Design review of a minibinder against a Micromonospora SMI1/KNR4 family protein

Target sequence, possibly one domain of the protein: MPLVVCVDVLWGTARSTDDSYMIIDSLPVPSALLRVLQQGRWVAPDRSSSTYREVFGDDAVAPQFLPLSRMTANRRWLDDIPEDYRGFYLGQPDRQSPPGDVDPDRSLLIGDLGPDRPFALDYRPSSAAPSVIYLSTAADWIEVAPNIEMLIERLGI

Starting binder, 67 residues: MLSEREKIKLISKLYHAFKKYLYEKRGKYRYKIFYGIDEELKKSFDDEDLRIYNAMIDAIDYIENNA

The predicted pose of the binder on its target:
């Protein structure tokens, strides 16, 4: 059986603001995302919505926005993919349309336009202010927002 | 001649087209990252599913062997 990889989760409430915080494997969940999660507002818009085409540049087939338990459970998502199939998920660096690829150690899956079309926080530019990237049907990772606050605003959440 | 990356892009599009077909027909998909058609799902294929699946596999085989 494969070795199960533990995921470290730090969770609590900041004393000065009474805001919750969460850190998953040294990847801080942005406070704006945590707030909409706690408010029950991190919910995929209806798939017929023009929002997906406007925000992601793609239609949603089976959109799901992940609860925190699934963000944690999916932390090591690539480890479960056979080596021969990883090319469909890793992408390749693209200087003309960065990033083109994903770094699994510096990313956190937060949703999926489905099936198997995840979008993620990308912590490579900044641990405090990750960008949002999305896996296209052509196996390319595309930046869809410079930060989660912009994504939340564009989704109308 | 297609590069390996170009083959990956085309094959990825084929798998996603089939996943879309299945979802639209059945109204469900698995939440896990899916890297193939699992064996339980294959057992549920009707004749139409099988014809489309086999056409996809033939296209993938052609793309892989078009060297």
């Amino acid at each position: 059986m494969p070795l199960v990889v533990c995921v470290d989760v730090l969770w609590g409430t900041a004393r000065s603001t009474d805001d919750s915080y969460m850190i998953i494997d040294s990847l801080p969940v942005p406070s704006a995302l945590l707030r909409v999660l706690q408010q029950g507002r991190w919910v995929a818009p209806d798939r017929s919505s023009s929002t997906y085409r406007e925000v992601f540049g793609d239609d949603a087939v089976a959109p799901q926005f992940l609860p925190l338990s699934r963000m944690t459970a999916n932390r090591r998502w690539l480890d479960d993919i056979p080596e021969d199939y990883r090319g469909f998920y890793l992408g390749q660096p693209d200087r003309q349309s960065p990033p083109g690829d994903v770094d699994p150690d510096r990313s956190l899956l937060i949703g999926d336009l489905g099936p198997d079309r995840p979008f993620a926080l990308d912590y490579r530019p900044s641990s405090a202010a990750p960008s949002v990237i999305y896996l296209s049907t052509a196996a390319d990772w595309i930046e869809v927002a410079p930060n989660i606050e912009m994504l939340i605003e564009r989704l109308g959440i | 001649m297609l590069s390996e990356r170009e083959k990956i892009k085309l094959i990825s599009k084929l798998y996603h087209a089939f996943k879309k077909y299945l979802y639209e027909k059945r109204g469900k998909y698995r939440y896990k990252i899916f890297y193939g058609i699992d064996e339980e799902l294959k057992k549920s294929f009707d004749d139409e599913d099988l014809r489309i699946y086999n056409a996809m596999i033939d296209a993938i085989d052609y793309i892989e062997n078009n060297a």

The binder meets the site with two helices. Along the first, Arg5 and Lys9 form salt bridges with target Asp140, while Ile8, Ile11 and Ser12 gather around target Phe88. Ser12 and Lys13 hydrogen-bond to the backbone of target Thr137, His16 and Lys19 lie near target Asp116, and Lys20 and Tyr23 reach target Val61. On the second helix, Ile33, Phe34 and Tyr35 share a surface formed by target Ile81, Pro82, Tyr85, Tyr89 and Asp116. Throughout, residues numbered below 40 are the binder's and the rest are the target's.

All structures and effects on binding here are computed from predictions of the interface, and none is measured.

(1) p.Lys20Asn + p.Tyr23Lys + p.Phe34Tyr is computed to be strongly unfavorable against the starting design. The shorter Asn20 only grazes target Val61, and Lys23 leaves that residue for Pro115 while keeping Ala62. Tyr34 settles against Ile81, Tyr89 and Leu109, without the backbone hydrogen bonds Phe34 makes to Tyr89 and Asp116. Weakening two patches at once may explain the drop.

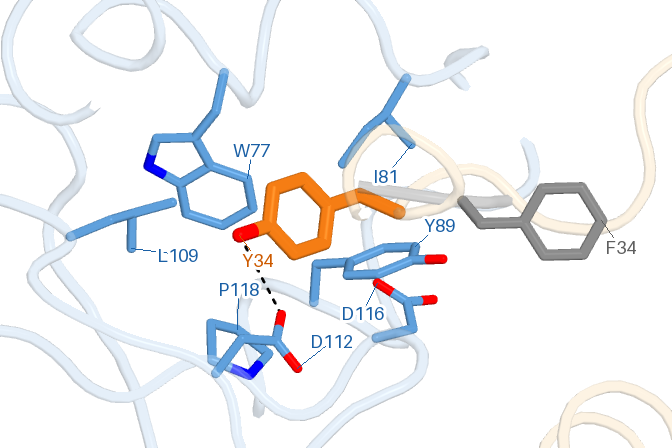
Close-up of p.Phe34Tyr with target Ile81, Tyr89, Leu109 and Asp116, showing the old side chain in gray, the new in orange and target residues in blue. Only one of the repeated predictions is pictured each time, with dashes for its possible hydrogen bonds; some don't hold up in repeat predictions, and the text doesn't count them.

(2) p.Lys9Trp + p.Tyr31Glu + p.Tyr35Val is predicted to destabilize the complex severely, and no reliable binding arrangement emerges. Tryptophan cannot replace the salt bridge from Lys9 to target Asp140, and valine is probably too short to cover Ile81, Pro82 and Tyr85 as Tyr35 does. Tyr31 has only a marginal contact with Gln64 to lose.

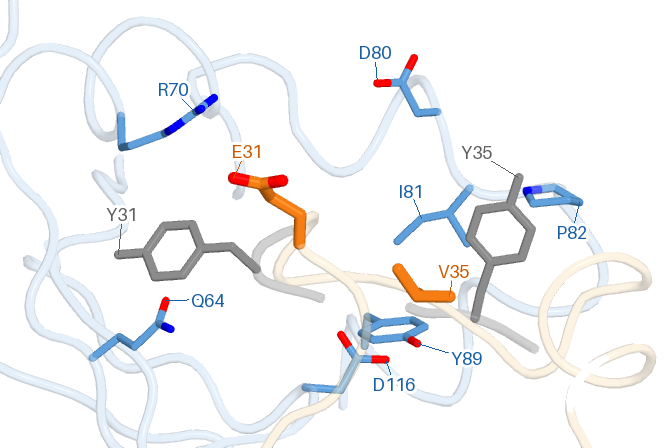
The swaps p.Tyr35Val and p.Tyr31Glu, overlaid on the earlier pose near target Gln64, Ile81, Pro82 and Tyr89.

(3) p.Lys13Arg + p.Lys19Arg + p.Ile33Tyr is expected to make little difference, so the starting design stays. Arg13 keeps the backbone hydrogen bond to target Thr137, and Arg19 preserves the salt bridge to Asp116, though not the Pro115 contact. Tyr33 sits more loosely on Ile81 than isoleucine does. Retaining both positive charges and their bonds seems to keep the change mild.

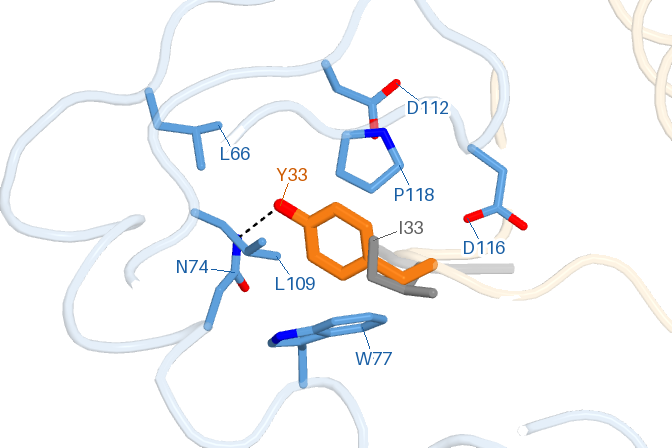
The swap p.Ile33Tyr among target Trp77, Leu109, Asp116 and Pro118.

(4) p.Ile8Val + p.Lys20Gln + p.Tyr23Gln is computed to be about neutral. The smaller Val8 still reaches target Phe88, both glutamines hold Val61, and Gln23 keeps Ala62 while adding Pro115. This patch apparently needs neither the charge at 20 nor the ring at 23, perhaps because glutamine's methylene groups supply enough nonpolar surface.

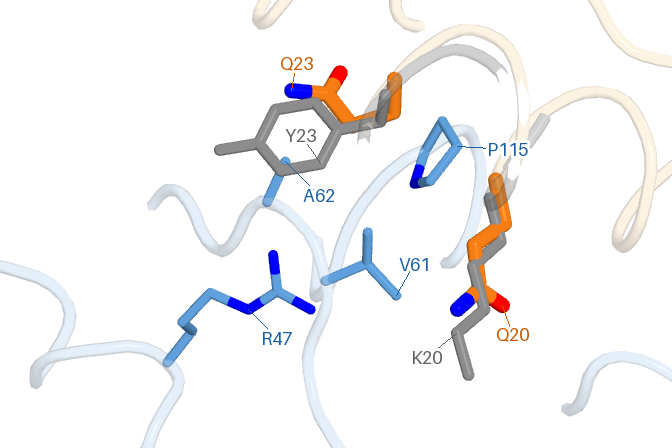
The swaps p.Tyr23Gln and p.Lys20Gln beside target Val61, Ala62 and Pro115.

(5) p.Tyr23Asp + p.Tyr29Gln + p.Tyr35His is expected to hurt badly, and the binder's placement becomes uncertain. The three tyrosines cover target Val61 and Ala62, the Gly114–Pro115 loop, and Ile81, Pro82 and Tyr85, respectively. Smaller polar replacements plausibly remove too much hydrophobic surface together, with charged Asp23 a poor partner for valine and alanine.

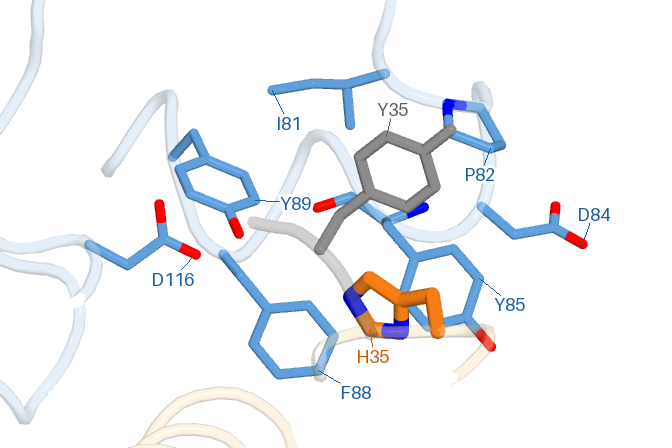
The swap p.Tyr35His, overlaid on the earlier pose with target Ile81, Pro82, Tyr85 and Tyr89.

(6) p.Arg5Lys + p.Ser12Ala + p.Lys13Val is predicted to destabilize the complex. Lys5 retains the charge but touches only target Gln92, losing Gly91, the Asp140 salt bridge and the hydrogen bond to the Ala139 backbone. Ala12 keeps its nonpolar contacts but has no hydroxyl to offer the Thr137 backbone. Val13 matches the old contacts, so the missing polar bonds are the likelier cause.

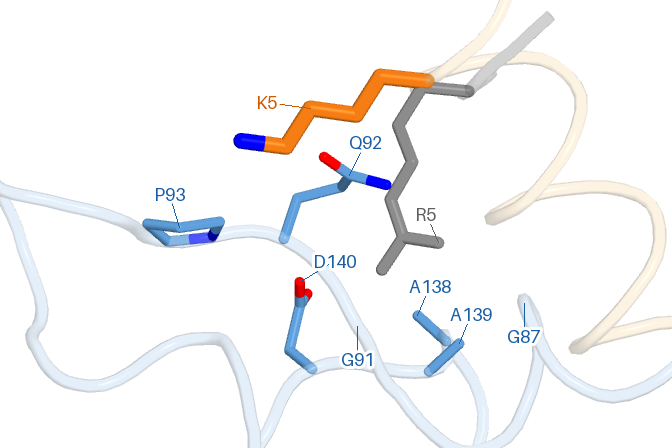
The swap p.Arg5Lys near target Gly91, Gln92, Ala139 and Asp140.

(7) For p.Lys13Leu + p.Tyr23His + p.Phe34Leu, the computed effect is unfavorable. Leu13 rests against target Thr137 and Ala138 without the backbone hydrogen bond, and Leu34 touches Tyr89 but loses the backbone bonds to Tyr89 and Asp116. His23 still covers Val61 and Ala62. Since main-chain bonds do not need a particular side chain, their loss suggests a subtle change in seating.

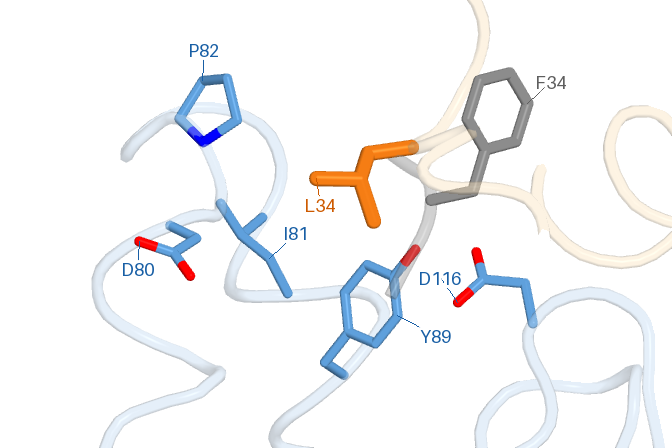
The swap p.Phe34Leu with target Ile81, Pro82, Tyr89 and Asp116.

(8) p.Ile11Tyr + p.Ser12Gln + p.Tyr29Asn is computed to be highly unfavorable. The binder shifts: Gln12 bonds to the backbone of target Phe88 instead of Thr137, while Arg5 and Lys13 lose their bonds to Ala139 and Thr137. Asn29 keeps only a faint touch on Gln64. Tyr11 stays on Phe88 and Tyr15 gains contacts, but the added bulk at 11 and 12 may displace the helix.

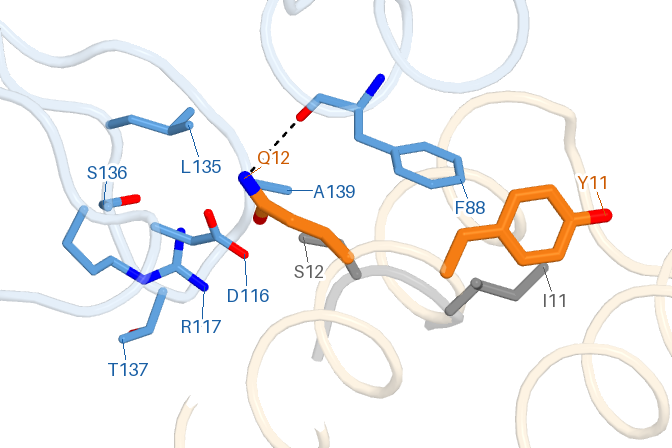
The swaps p.Ser12Gln and p.Ile11Tyr with target Phe88, Thr137 and Ala139.

(9) p.Tyr23Leu + p.Phe34Ile + p.Tyr35Trp leaves predicted stability roughly unchanged. Leu23 covers target Val61 and Ala62 as tyrosine does. Ile34 keeps the backbone bond to Tyr89 but loses Asp116, and Trp35 trades Ile81, Pro82 and its own backbone bond for contact with the rings of Tyr85, Phe88 and Tyr89. That aromatic cluster seems to accept a large hydrophobic partner.

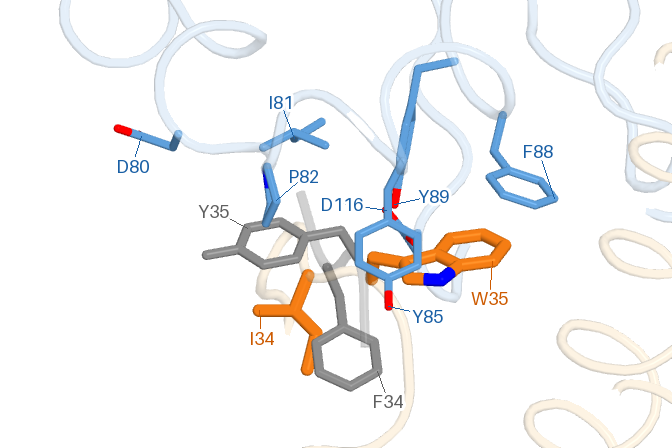
The swaps p.Tyr35Trp and p.Phe34Ile with target Ile81, Tyr85, Phe88 and Tyr89.

(10) p.Lys13Glu + p.Tyr29Pro + p.Phe34Lys is expected neither to help nor to hurt much. In a shifted pose, Glu13 keeps the backbone bond to target Thr137 and adds another hydrogen bond to it, while Tyr15 replaces Tyr35 against Tyr85. Pro29 makes no lasting contact and Lys34 merely brushes Asp116. The gains may offset these losses, and neither Tyr29 nor Phe34 appears indispensable.

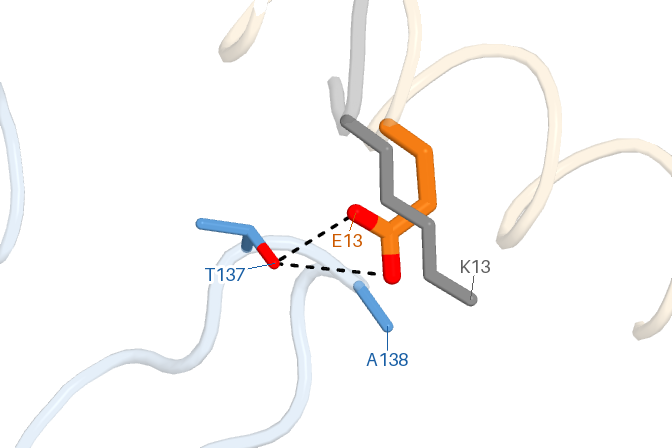
The swap p.Lys13Glu beside target Thr137 and Ala138.

(11) A large destabilization is predicted for p.Arg5Gly + p.Ser12Leu + p.Glu24Pro, with no dependable model of the complex. Glycine removes the arginine that links target Ala139 and Asp140, and leucine puts bulk where serine bonds to Thr137. Glu24 hardly reaches Arg47, but proline could disturb the helix itself. Any of the three could be responsible.

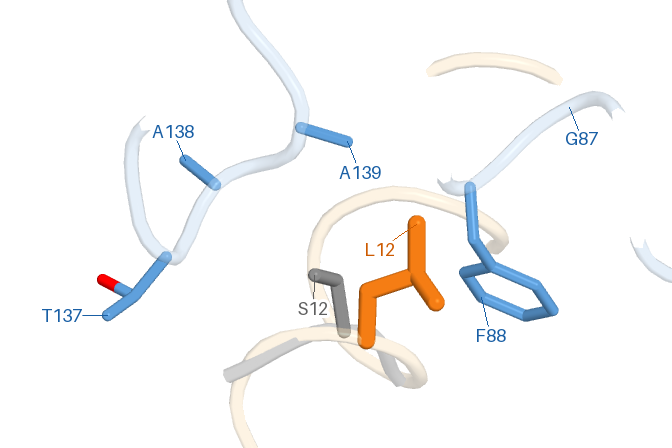
The swap p.Ser12Leu, overlaid on the earlier pose with target Phe88, Thr137 and Ala138.

(12) p.Ile11Trp + p.His16Glu + p.Ile33Ser is expected to hurt greatly, and the prediction settles on no trustworthy pose. Trp11 may crowd target Phe88, Glu16 would bring a negative charge to where histidine meets Asp116, and Ser33 gives up the hydrophobic side chain that lies against Ile81.

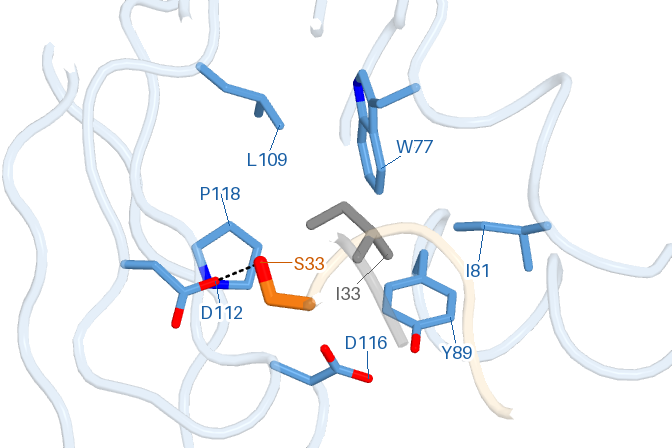
The swap p.Ile33Ser with target Trp77, Ile81, Tyr89 and Leu109.

(13) p.Arg5Ile + p.Ile8Asn + p.Tyr15Arg is computed to be very unfavorable, leaving the binding mode unresolved. Isoleucine cannot reproduce the polar bonds of Arg5, and asparagine sets an amide against the target's Phe88 ring, where isoleucine and valine both fit. Tyr15 has no stable contact in the starting design, so its share is unclear.

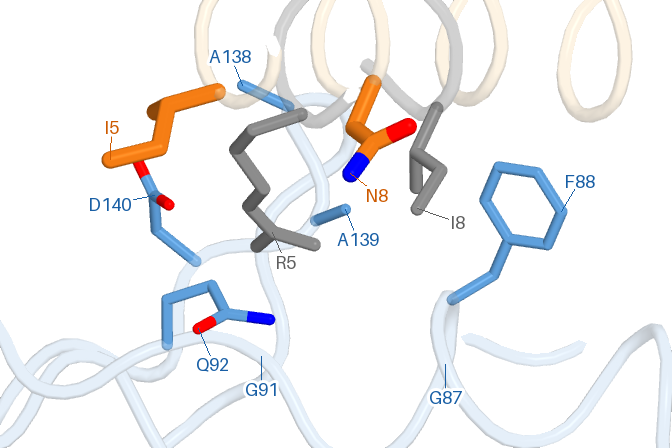
The swaps p.Arg5Ile and p.Ile8Asn near target Phe88, Ala139 and Asp140.

(14) p.Ile8Phe + p.His16Phe + p.Ile33Phe has no clear predicted effect on stability. Phe8 spreads over target Gly87, Phe88 and Ala139, Phe16 exchanges Asp116 for Pro115, and Phe33 moves from Ile81 to Leu109. Arg5 loses Gly91, Gln92 and its Ala139 bond but gains a salt bridge to Asp94, so its exact contacts seem negotiable when others compensate.

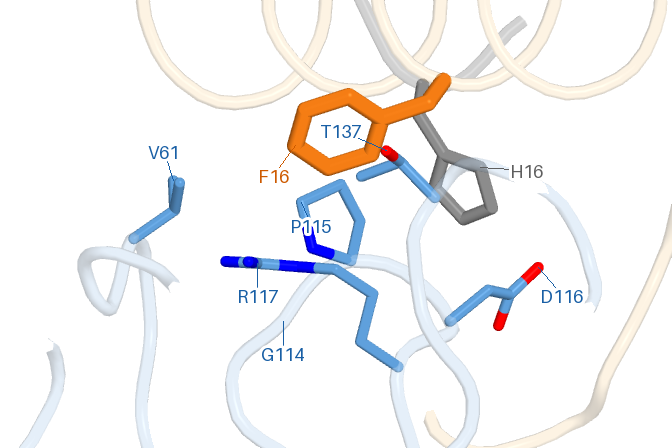
The swap p.His16Phe with target Pro115, Asp116, Arg117 and Thr137.

(15) p.Arg30Ser + p.Ile33Leu + p.Tyr35Met is predicted to stabilize the complex and becomes the best design so far. Leu33 leaves target Ile81 for Trp77, Tyr89, Asp116 and Pro118. Met35 keeps the backbone bond to Tyr89 and lies against Tyr85, Phe88 and Tyr89, while Phe34 picks up Pro82 and Tyr85. Position 30 makes no lasting contact either way. Flexible hydrophobic side chains may fit this aromatic surface better, though no swap is tested alone.

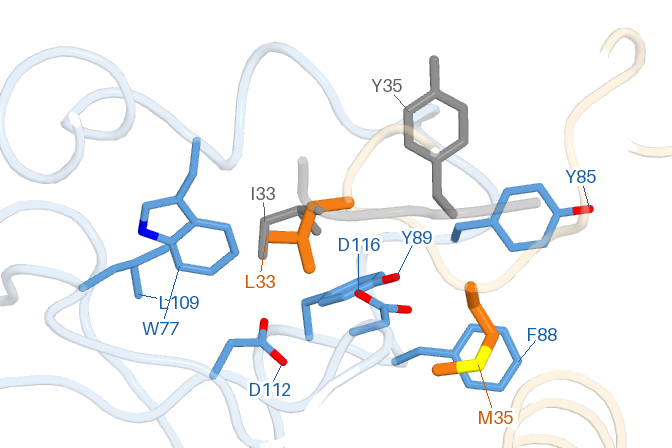
The swaps p.Ile33Leu and p.Tyr35Met with target Trp77, Tyr85, Phe88 and Tyr89.

(16) p.Met1Gly + p.Lys19Leu + p.Gly36Val, added to variant 15, is expected to help, and this becomes the best design so far. Leu19 keeps target Pro115 but gives up the Asp116 salt bridge, and neither Gly1 nor Val36 holds a target contact. Elsewhere, Tyr15 gains Phe88, Lys32 gains Asp116 and Tyr23 takes over Pro115 from Tyr29, while Leu33 loses its packing with Trp77 and Asp116. Leucine may suit the nonpolar proline ring, but the contacts do not clearly explain the gain.

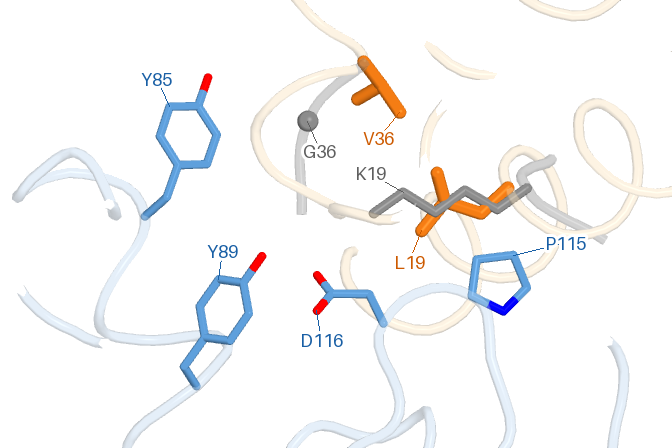
The swaps p.Lys19Leu and p.Gly36Val with target Tyr85, Tyr89, Pro115 and Asp116.

(17) Relative to variant 16, p.Lys9Phe + p.Leu33Arg + p.Phe34Arg is predicted to be sharply destabilizing, and the binder cannot be placed with confidence. Phe9 forfeits the salt bridge to target Asp140. The arginines put charge where Leu33 now meets Phe88 and Phe34 covers Ile81, Pro82, Tyr85 and Tyr89. Variant 10 tolerates lysine at 34, so the paired charges or the lost bridge may matter more.

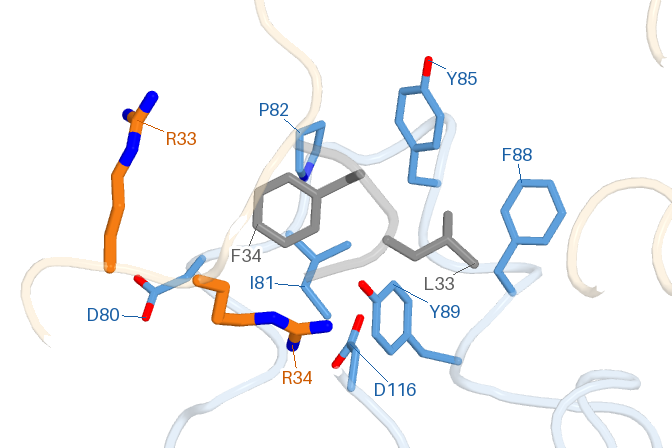
The swaps p.Phe34Arg and p.Leu33Arg, overlaid on the earlier pose with target Ile81, Tyr85, Phe88 and Tyr89.

(18) p.Ile11Thr + p.Lys13Gly + p.Tyr23Leu is computed to be unfavorable against variant 16. Thr11 still touches target Phe88, though with a more polar side chain. Gly13 keeps the Thr137 backbone bond but loses Ala138 and may loosen the helix, and Arg5 loses a hydrogen bond to the Gly87 backbone. Leu23 retains all of tyrosine's partners and is tolerated in variant 9, making it the least likely cause.

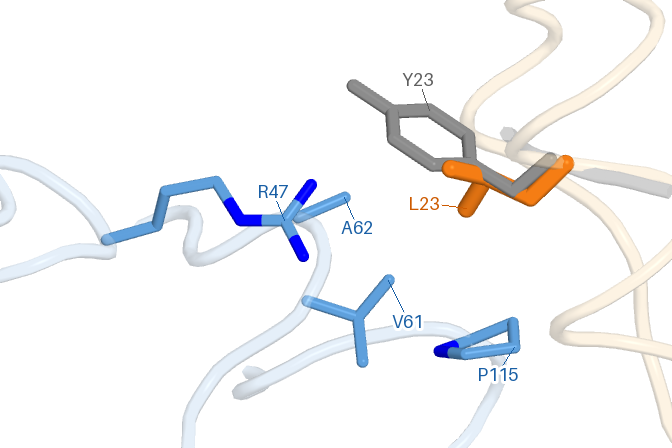
The swap p.Tyr23Leu beside target Val61, Ala62 and Pro115.

The best design overall is variant 16, which carries p.Met1Gly + p.Lys19Leu + p.Arg30Ser + p.Ile33Leu + p.Tyr35Met + p.Gly36Val. It is computed to improve on the start and has a confidently predicted interface.

Final sequence: GLSEREKIKLISKLYHAFLKYLYEKRGKYSYKLFMVIDEELKKSFDDEDLRIYNAMIDAIDYIENNA

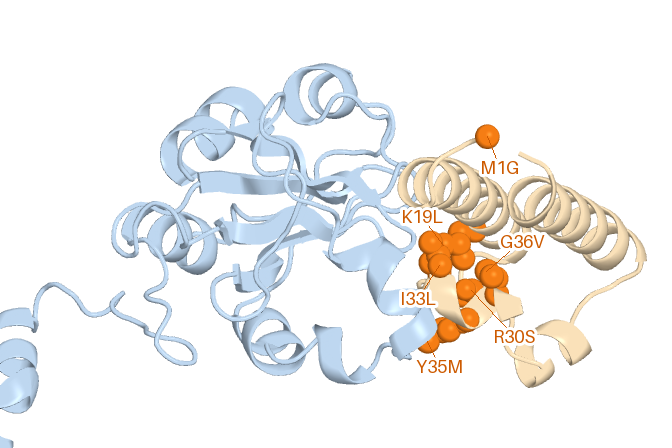
The whole final complex, with the target pale blue, the binder pale orange and side chains that differ from the start as orange spheres.

The predictions favor a first helix secured by polar bonds, although every inference here rests on grouped swaps. Keep Arg5 and Lys9 facing target Asp140, and a small hydroxyl at 12 for the Thr137 backbone. Every variant altering one of these fares worse. Target Phe88 favors a hydrophobic residue at 8 and isoleucine at 11. Long, charged side chains of either sign are tolerated at 13, as are histidine and phenylalanine at 16. Leu19 and an uncharged tyrosine, leucine or glutamine at 23 suit the nonpolar Val61, Ala62 and Pro115 patch.

On the second helix, the predictions favor Leu33, Phe34 and Met35, with hydrophobic cover over target Ile81, Pro82, Tyr85, Phe88 and Tyr89 and a backbone bond to Tyr89. Met35 makes no direct contact in the final model, where Ile37 meets Tyr85, so the fit of the whole segment probably matters most. The predictions argue against extra bulk at 11 and 12, acidic residues at 16 or 23, serine at 33, valine or histidine at 35, and paired arginines at 33 and 34.